The target is the Regulator of ribonuclease activity B domain-containing protein from Solimonas.

Target sequence: MSEEATLEGEHREREQNRLAVEALEDNGDDLATPREIDHFIYFDDLDGLTRFEQQVQGLGFRLRHHVETEQGRPGLQVYRIDIPSLERIDEVTLPLYRAALACGGQYDGWESQVVE

Starting nanobody, numbered sequentially along the chain: QVQLQESGGGLVQPGGSLTLSCAASGYSVSSYNFGWFRQAPGKENEGVAAIRGNTGLITYADSVKGRFTISRDNAKDTVYLRMNSLKPEDTAIYYCASQDSKVVFLGLYDYWGQGTQVTVSS

Folding the sequences together gives this model.
Amino acid sequence: MSEEATLEGEHREREQNRLAVEALEDNGDDLATPREIDHFIYFDDLDGLTRFEQQVQGLGFRLRHHVETEQGRPGLQVYRIDIPSLERIDEVTLPLYRAALACGGQYDGWESQVVE
Amino acid sequence: QVQLQESGGGLVQPGGSLTLSCAASGYSVSSYNFGWFRQAPGKENEGVAAIRGNTGLITYADSVKGRFTISRDNAKDTVYLRMNSLKPEDTAIYYCASQDSKVVFLGLYDYWGQGTQVTVSS
């Protein structure tokens, strides 16, 4: 992955985080209450999945489920308690985005329930 | 404009099977995330299964994993929920919902169908 492609990918992730945070706020989220945030990643193979899981465990993420794409590609749903504010969310997701790339995977996004 | 129409609900005995369909019009199903949700009387909406648009990543609620299967047919712009080994606690109105694939949140789907009733009773 070239440095230019990585920088473009991170910019895209930041844009998606802004949209996601705006959607939470529009639905009444205070953006200040810690909650479990789930993250989804898929991989080219199980070796990459295993490396990613070990790496993000050191950052405090825990496994919720092994998942798959429709085509049978292996994936993970991991979670951690975080605050999904504009000033914090990029610090949560960008390390996962980078770890996914380094492990032959793709970061697919995050989910949070609305916390009022 | 996106429109979603569920079908396939009904009355079924415990242990039985149903397949729900969600016909999407106004866009390609491969460009949006789709989820199946359910609401039992007096309970909150609960996510059941989801398939993410471009990646096809599939997730299930723990309560249905191994029994329910989400799938889609991109040529027909239809999303399915095949439900096996049905239990009385699966009784609910089932909703199909969609959201732009760039934003994925549990329960924050932009477009919703009208729902189809599934009743599991002997």
């Amino acid at each position: 992955m070239s440095e230019e492609a990585t920088l473009e990918g991170e910019h895209r992730e930041r844009e998606q985080n802004r949209l996601a945070v705006e959607a939470l706020e529009d639905n009444g989220d205070d953006l200040a209450t810690p909650r479990e945030i789930d993250h989804f990643i898929y991989f080219d193979d199980l070796d990459g999945l295993t490396r990613f899981e070990q790496q993000v465990q050191g950052l405090g993420f825990r496994l919720r489920h092994h998942v798959e794409t429709e085509q049978g590609r292996p994936g993970l749903q991991v979670y951690r308690i975080d605050i999904p504010s504009l000033e914090r969310i990029d610090e949560v997701t960008l390390p996962l985005y980078r770890a996914a790339l380094a492990c032959g995977g793709q970061y697919d996004g995050w989910e949070s329930q609305v916390v009022e | 404009q996106v429109q979603l129409q569920e079908s396939g609900g009904g009355l079924v005995q415990p242990g039985g099977s149903l397949t729900l369909s969600c016909a999407a019009s106004g866009y390609s199903v491969s460009s949006y995330n789709f989820g199946w949700f359910r609401q039992a009387p007096g309970k909150e909406n609960e996510g059941v299964a989801a398939i993410r648009g471009n990646t096809g990543l599939i997730t299930y609620a723990d309560s249905v994993k191994g029994r329910f299967t989400i799938s889609r047919d991109n040529a027909k712009d239809t999303v399915y929920l095949r439900m096996n080994s049905l239990k009385p606690e699966d009784t609910a109105i089932y909703y199909c919902a969609s959201q732009d694939s760039k934003v994925v949140f549990l329960g924050l789907y932009d477009y919703w169908g009208q729902g189809t009733q599934v009743t599991v009773s002997s």

The structures and binding effects described here are all model predictions, not experimental findings.

## Mutant 1

I58W and T59Q change CDR2, where Ile58 makes a backbone hydrogen bond with target Glu68 and Thr59 rests on target Phe40. L106N replaces a CDR3 leucine lying against target Glu111. Computed binding falls sharply, and the starting sequence remains the working design. No reliable pose emerges, so the contacts cannot tell us which mutation is responsible.

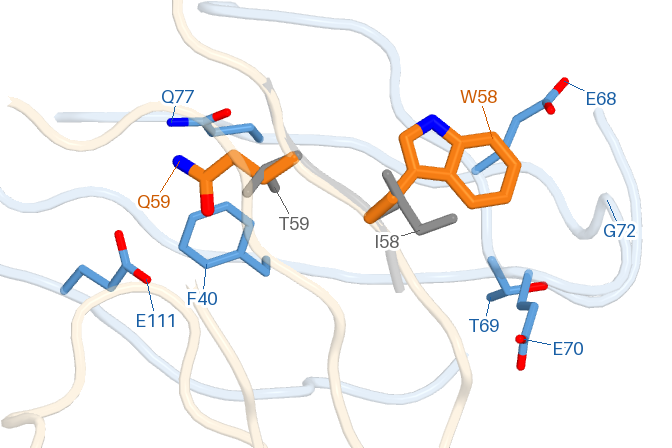
I58W and T59Q on the earlier pose near target Phe40, Glu68 and Glu70, with old side chains gray, new ones orange and target residues blue. Dashes in these pictures mark polar contacts in a single prediction; the text counts only contacts that most of the models share.

## Mutant 2

L57N, V104L and F105G alter three hydrophobic contacts: Leu57 on target Phe40, Val67 and Thr69, Val104 on Glu111, and Phe105 on Ala20, Ala23, Leu24 and Trp110. The mutant is predicted to bind far worse and is dropped. Its placement is uncertain, but a polar asparagine would plausibly suit Leu57's greasy site poorly.

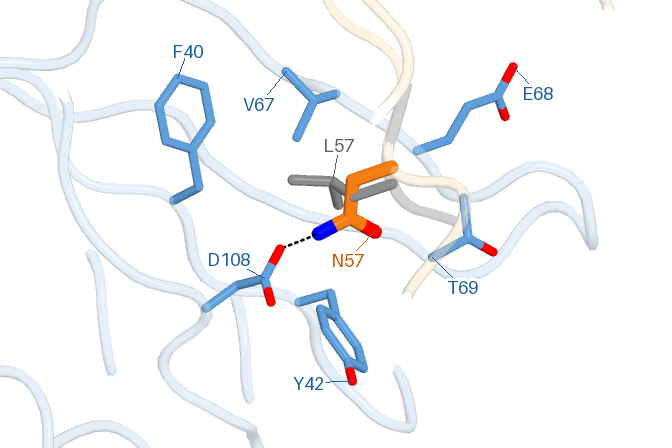
L57N beside target Phe40, Val67 and Thr69.

## Mutant 3

I58K changes the residue paired with target Glu68, F105A removes the ring from the target's Ala20–Leu24 helix, and G107N adds a side chain where there is no steady contact. The modelled interaction gets stronger, and all three enter the working design.

Lys58 keeps the backbone bond, while Asn107 only grazes the target. Ala105 makes backbone hydrogen bonds with target Trp110 and Ser112, and Leu106 now covers target Ala23 and Leu24. Losing the ring may let CDR3 settle closer, though no mutation is tested alone.

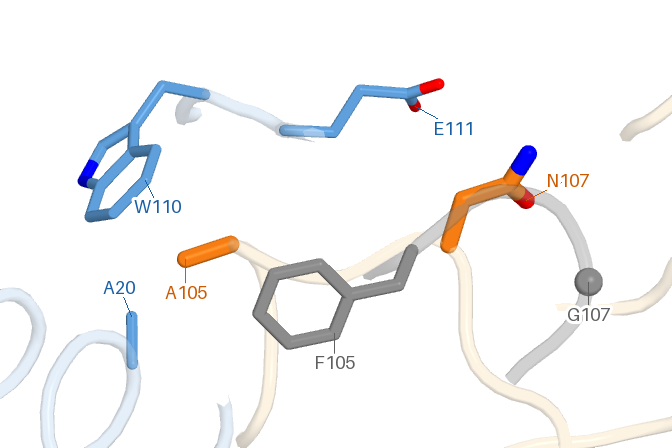
F105A and G107N near target Ala20, Trp110 and Glu111, with the old binder laid onto the new pose.

## Mutant 4

R52W replaces the arginine that forms salt bridges with target Asp108 and Glu111, and L106P the leucine on target Ala23 and Leu24. Predicted binding is much weaker, so neither is kept. The complex has no dependable pose. Tryptophan cannot replace the charge, and proline may distort CDR3.

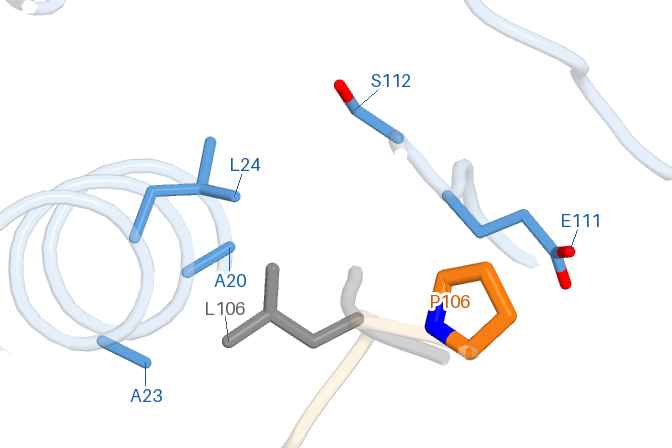
L106P on the earlier pose, near target Ala23 and Leu24.

## Mutant 5

A105F restores the ring where alanine bonds to the target backbone. N107S changes a marginal contact, and L108R replaces a leucine on target Asn27 and Val114. Computed binding drops steeply, and the working design stands. Phe105 lies on target Val114 without alanine's backbone bonds, Ser107 meets Gln113, and Arg108 hardly reaches Asn27. The bulky ring probably unseats the loop.

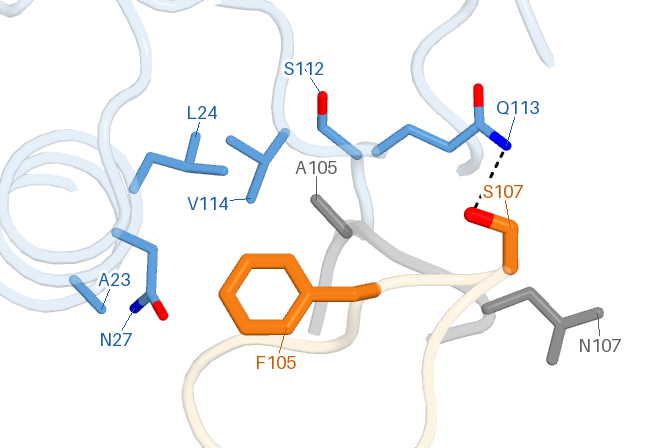
A105F and N107S near target Gln113 and Val114, with the old binder laid onto the new pose.

## Mutant 6

L57D puts an acid where leucine touches target Phe40, Tyr42 and Val67. V104I enlarges a residue skimming target Trp110, and L108V shortens the one on Asn27 and Val114. The modelled interaction is far weaker, and the set is discarded. With no trustworthy pose, one can only suspect the cost of burying a carboxylate on an already acidic surface.

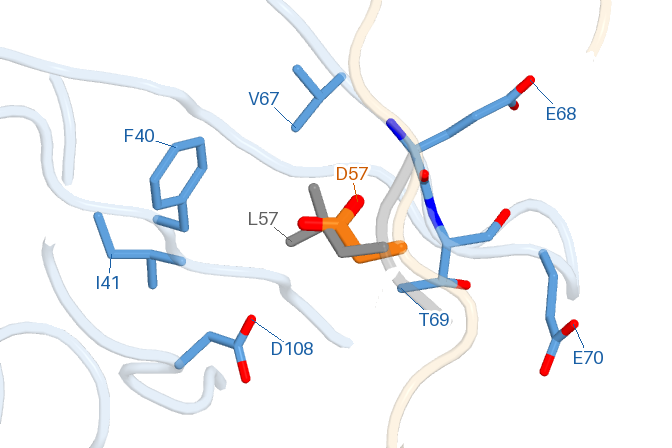
L57D on the earlier pose, among target Phe40, Val67 and Asp108.

## Mutant 7

T55K, G56P and A105V all affect hydrogen bonding residues: Thr55 bonds to target Asp108, Gly56 to the Glu70 backbone, and Ala105 to Trp110 and Ser112. This mutant is predicted to bind much worse and is set aside. It finds no convincing pose. Proline, rigid and lacking an amide hydrogen, could disrupt CDR2's backbone pairing.

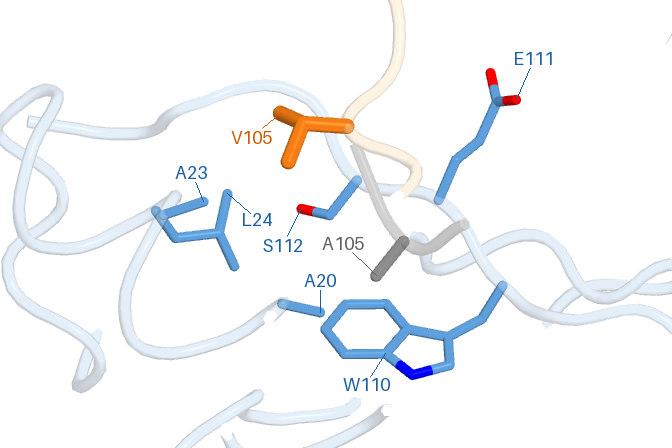
A105V on the earlier pose, near target Ala20, Trp110 and Ser112.

## Mutant 8

T55V removes the hydroxyl from a threonine that touches target Tyr42 and bonds to Asp108. L106K puts a charge in place of the leucine on the target helix. Computed binding goes up, and both are carried forward.

Val55 sits against target Tyr42 and Thr69 and pairs with the Glu70 backbone. Lys106 leaves the helix, forming a salt bridge with target Asp38 and a backbone bond with Ser112. Binder Val104 takes up target Ala20 and also bonds to Ser112. Both loops seem better seated, and either could account for the gain.

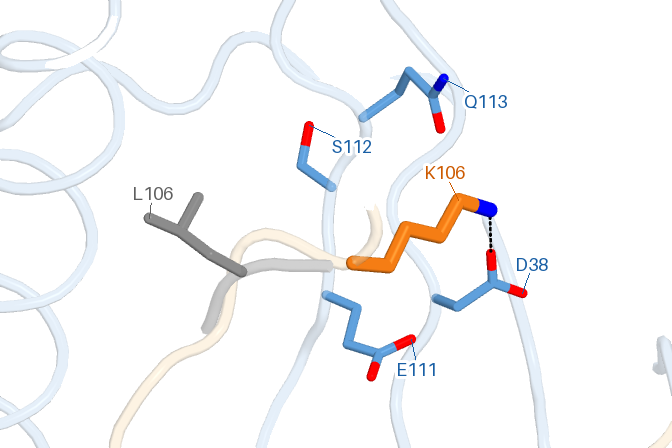
L106K with target Asp38, Glu111, Ser112 and Gln113, the old binder laid onto the new pose.

## Mutant 9

R52Y replaces the arginine touching target Phe40 and Glu111, K102H a lysine just reaching Gln16, and L108S the leucine on Asn27 and Val114. The modelled interaction weakens greatly, and nothing is kept. The pose is unresolved, but losing arginine's charge beside the target's acids is a likely contributor.

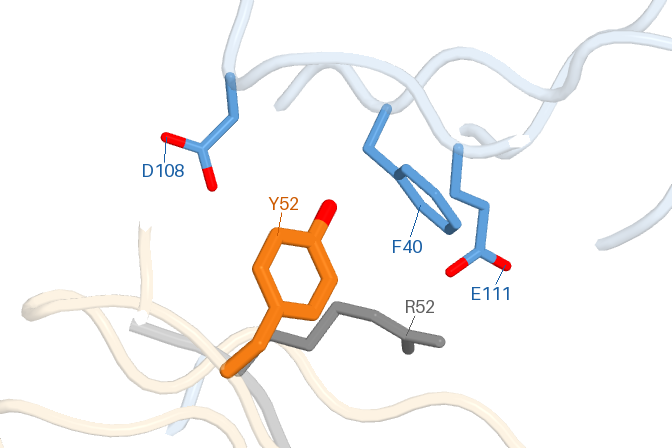
R52Y beside target Phe40, Asp108 and Glu111.

## Mutant 10

G56R adds a long side chain to the glycine paired with target Glu70. N107T replaces an asparagine that now touches target Gln113 and bonds to the Val114 backbone. Predicted binding is far worse, leaving the working design as it is. No firm pose results; perhaps the CDR2 turn needs glycine's conformational freedom.

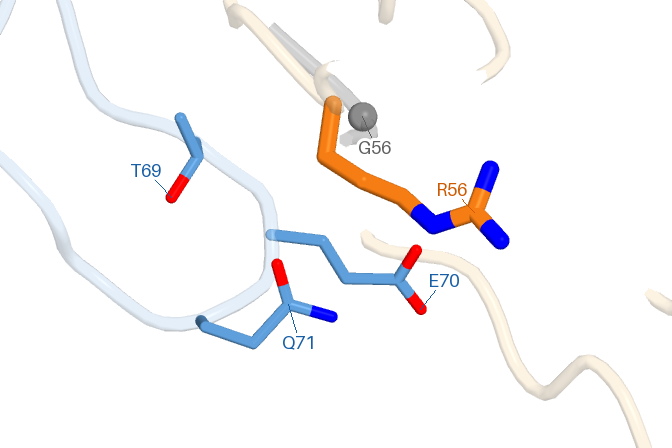
G56R beside target Thr69, Glu70 and Gln71.

## Mutant 11

K58I returns isoleucine to the site beside target Glu68 and Glu70, while N107S and L108K change two residues resting on target Val114. Computed binding goes down, and the mutant is dropped. Ile58 keeps its backbone bond but loses Glu70, Ser107 has no lasting contact, and Lys108 holds only Val114. These small losses probably add up.

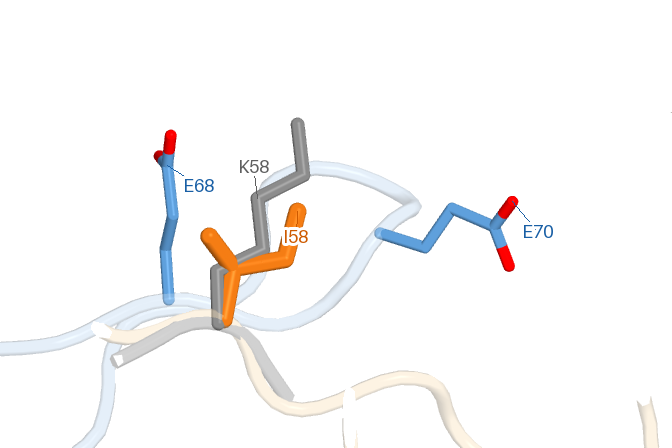
K58I beside target Glu68 and Glu70.

## Mutant 12

K102L replaces the lysine near target Gln16, and L108G deletes the side chain on Asn27 and Val114. Predicted binding is about the same, so neither is adopted. Both new residues make only glancing contacts, while binder Ala105 gains target Asn27. Leucine at 108 appears dispensable, unless the other changes compensate.

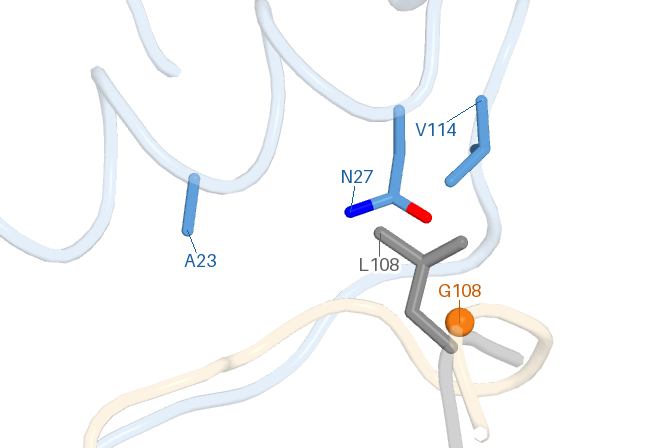
L108G near target Ala23, Asn27 and Val114.

## Mutant 13

G56L enlarges the glycine paired with target Glu70, and L57V shortens the leucine spanning Phe40 and Val67 through Thr69. The modelled interaction becomes much weaker, and both are discarded. There is no reliable pose to inspect. Every replacement at either position has accompanied a large loss, suggesting a tight fit, though none was made alone.

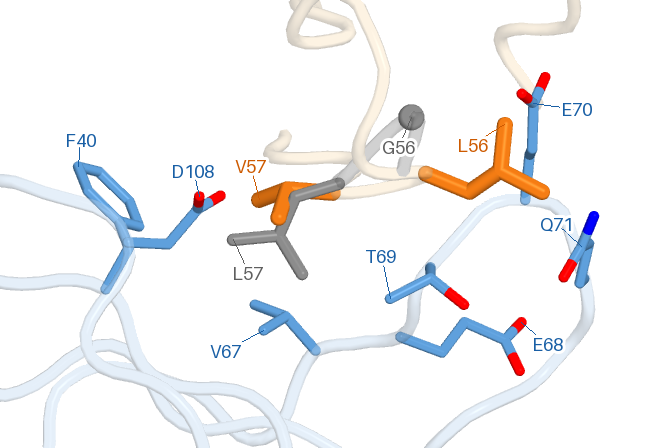
L57V and G56L on the earlier pose, near target Phe40, Val67 and Glu70.

## Mutant 14

K58R and L108R introduce arginines where lysine meets target Glu68 and Glu70 and leucine meets Asn27 and Val114. Computed binding hardly moves, and the working design is retained. Arg58 forms a salt bridge with target Glu68, and Arg108 forms one with Glu116 while bonding to the Asn27 backbone. Binder Leu57 loses target Val67, however, which may offset those gains.

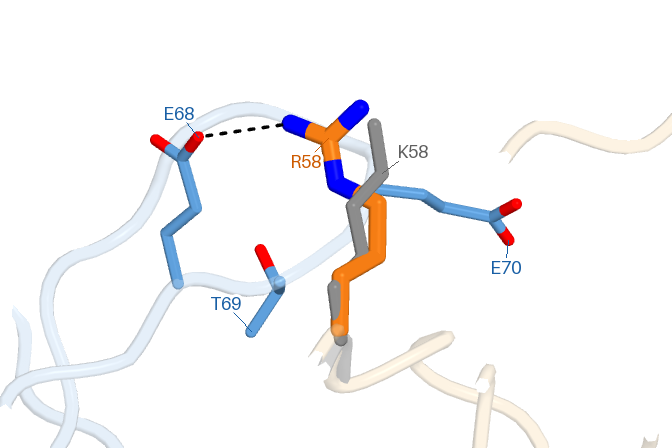
K58R beside target Glu68, Thr69 and Glu70.

## Mutant 15

R52N shortens the arginine bridging to target Glu111, A105Y enlarges an alanine now only brushing the target, and N107E replaces the asparagine bonded to target Val114. The mutant is predicted to bind far worse and is not kept. Asn52 bonds to target Asp108, Glu107 has no stable partner, and Tyr105 covers target Ala23 and Leu24. Binder Val104 loses its hold on Ala20 and Ser112, again suggesting that a ring at 105 displaces the loop.

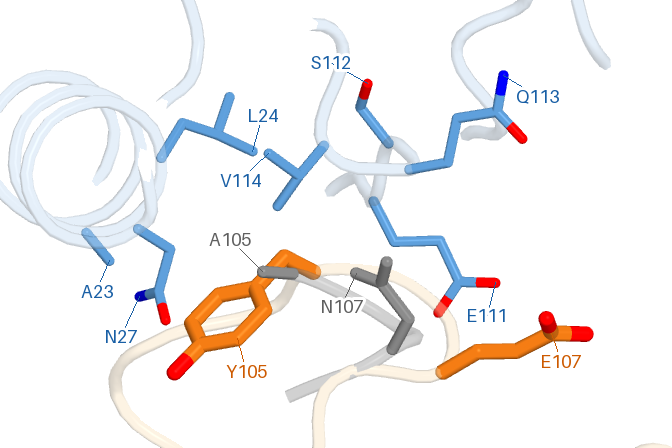
A105Y and N107E near target Ala23, Leu24, Gln113 and Val114.

## Mutant 16

F34M changes a CDR1 residue with no steady target contact, N54G an asparagine grazing target Glu70, and L108R the leucine on Asn27 and Val114. The modelled interaction strengthens, and this becomes the working design.

Arg108 again engages target Glu116 and the Asn27 backbone, although Lys106 loses its salt bridge and Asn107 its hydrogen bond. The same arginine contacts brought no net gain in mutant 14, so contacts alone do not explain the result. Met34 and Gly54 stay off the target but might influence loop shape.

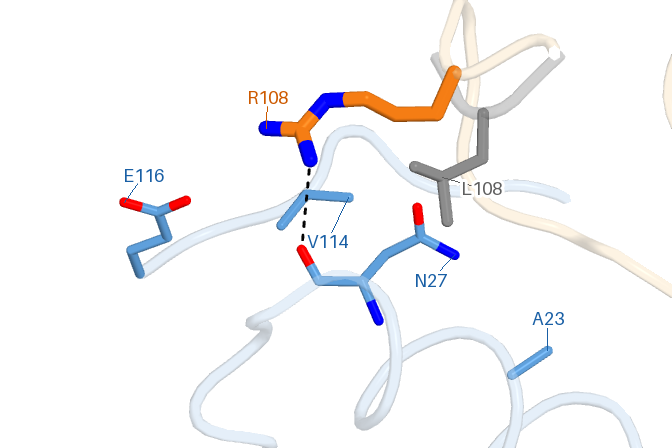
L108R with target Asn27, Val114 and Glu116.

## Mutant 17

V104F and K106H replace the two residues bonded to the target's Ser112 backbone, the valine also nestling among Ala20, Leu24 and Trp110. N107Q lengthens a residue just touching target Gln113. Computed binding declines, and the mutations are dropped. Phe104 reaches only target Ala23, His106 and Gln107 make faint contacts, and both backbone bonds disappear. The ring is probably too large for valine's site.

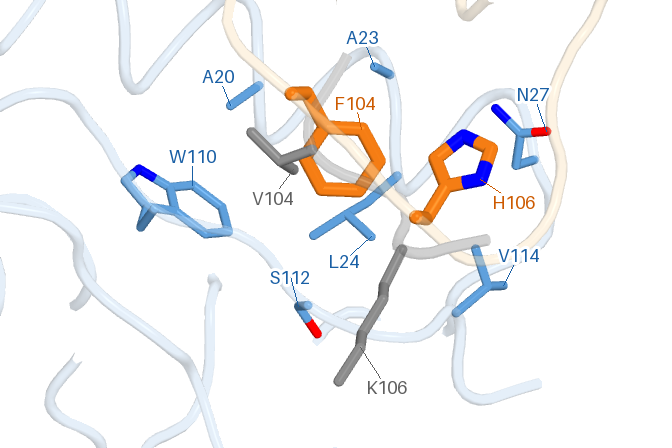
V104F and K106H near target Ala23, Trp110 and Ser112.

## Mutant 18

R52K changes the arginine bonded to target Asp108, T59S the threonine on Phe40, and V104I the valine between the target helix and Trp110. Predicted binding falls a long way, so none is kept. Ile104 preserves all of valine's contacts, whereas Lys52 loses Asp108 and Ser59 loses Phe40. That points toward the CDR2 pair and suggests that charge alone is insufficient at 52.

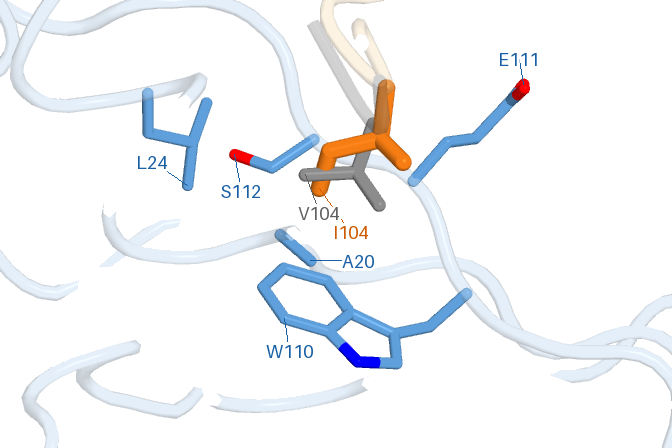
V104I among target Ala20, Leu24 and Trp110.

## Mutant 19

V55T restores threonine where valine touches target Tyr42 and Thr69, and K58P replaces the lysine paired with the Glu68 backbone. The modelled interaction is far weaker, and the working design stays. Thr55 regains target Asp108 and Pro58 touches Val67, but binder positions 55, 56 and 58 all lose their backbone bonds. Proline's missing amide hydrogen plausibly helps unzip this pairing.

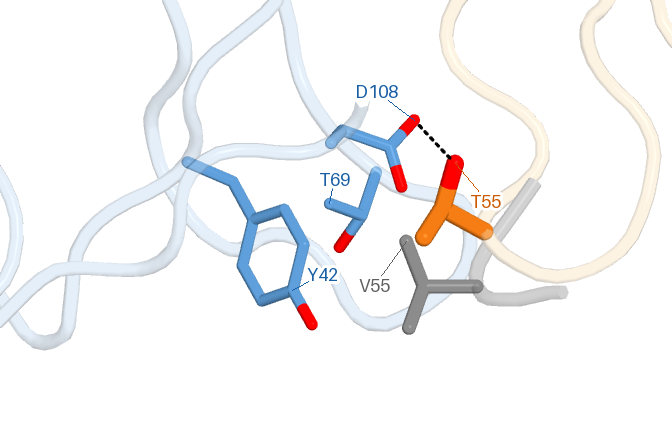
V55T beside target Tyr42, Thr69 and Asp108.

## What the predictions favor

The best design is mutant 16, predicted to bind far better than the start, with a confidently modelled interface. It carries F34M, N54G, T55V, I58K, F105A, L106K, G107N and L108R.

Final sequence: QVQLQESGGGLVQPGGSLTLSCAASGYSVSSYNMGWFRQAPGKENEGVAAIRGGVGLKTYADSVKGRFTISRDNAKDTVYLRMNSLKPEDTAIYYCASQDSKVVAKNRYDYWGQGTQVTVSS

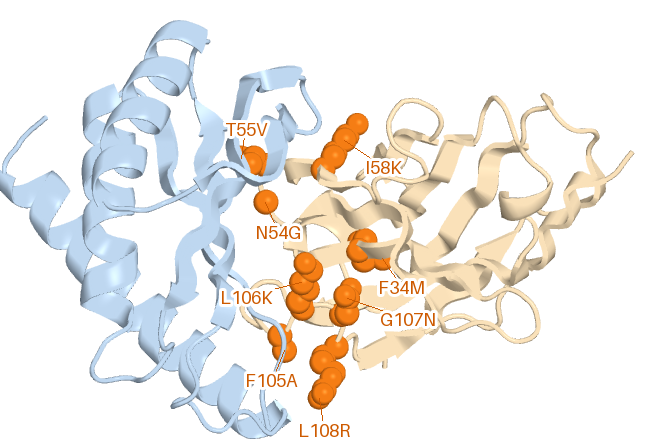
The final complex, with the target pale blue, the binder pale orange and side chains that differ from the start as orange spheres.

The predictions favor a binder that pairs backbone with backbone in two places: positions 55, 56 and 58 with target Glu68 and Glu70, and positions 104 and 106 with target Ser112. Because mutations came in groups, individual side chain preferences remain inferences.

In CDR2, the favored pattern is arginine at 52 facing target Asp108 and Glu111, valine at 55, glycine at 56, and a basic residue at 58, with Leu57 and Thr59 covering target Phe40. In CDR3, it is a compact aliphatic residue at 104 against target Ala20, Leu24 and Trp110, followed by alanine, lysine and asparagine. Positions 102 and 108 look more tolerant, with arginine at 108 able to reach target Glu116.

The models argue against replacing binder Arg52, Gly56 or Leu57, putting proline in either paired stretch, or crowding positions 104 and 105 with aromatic rings.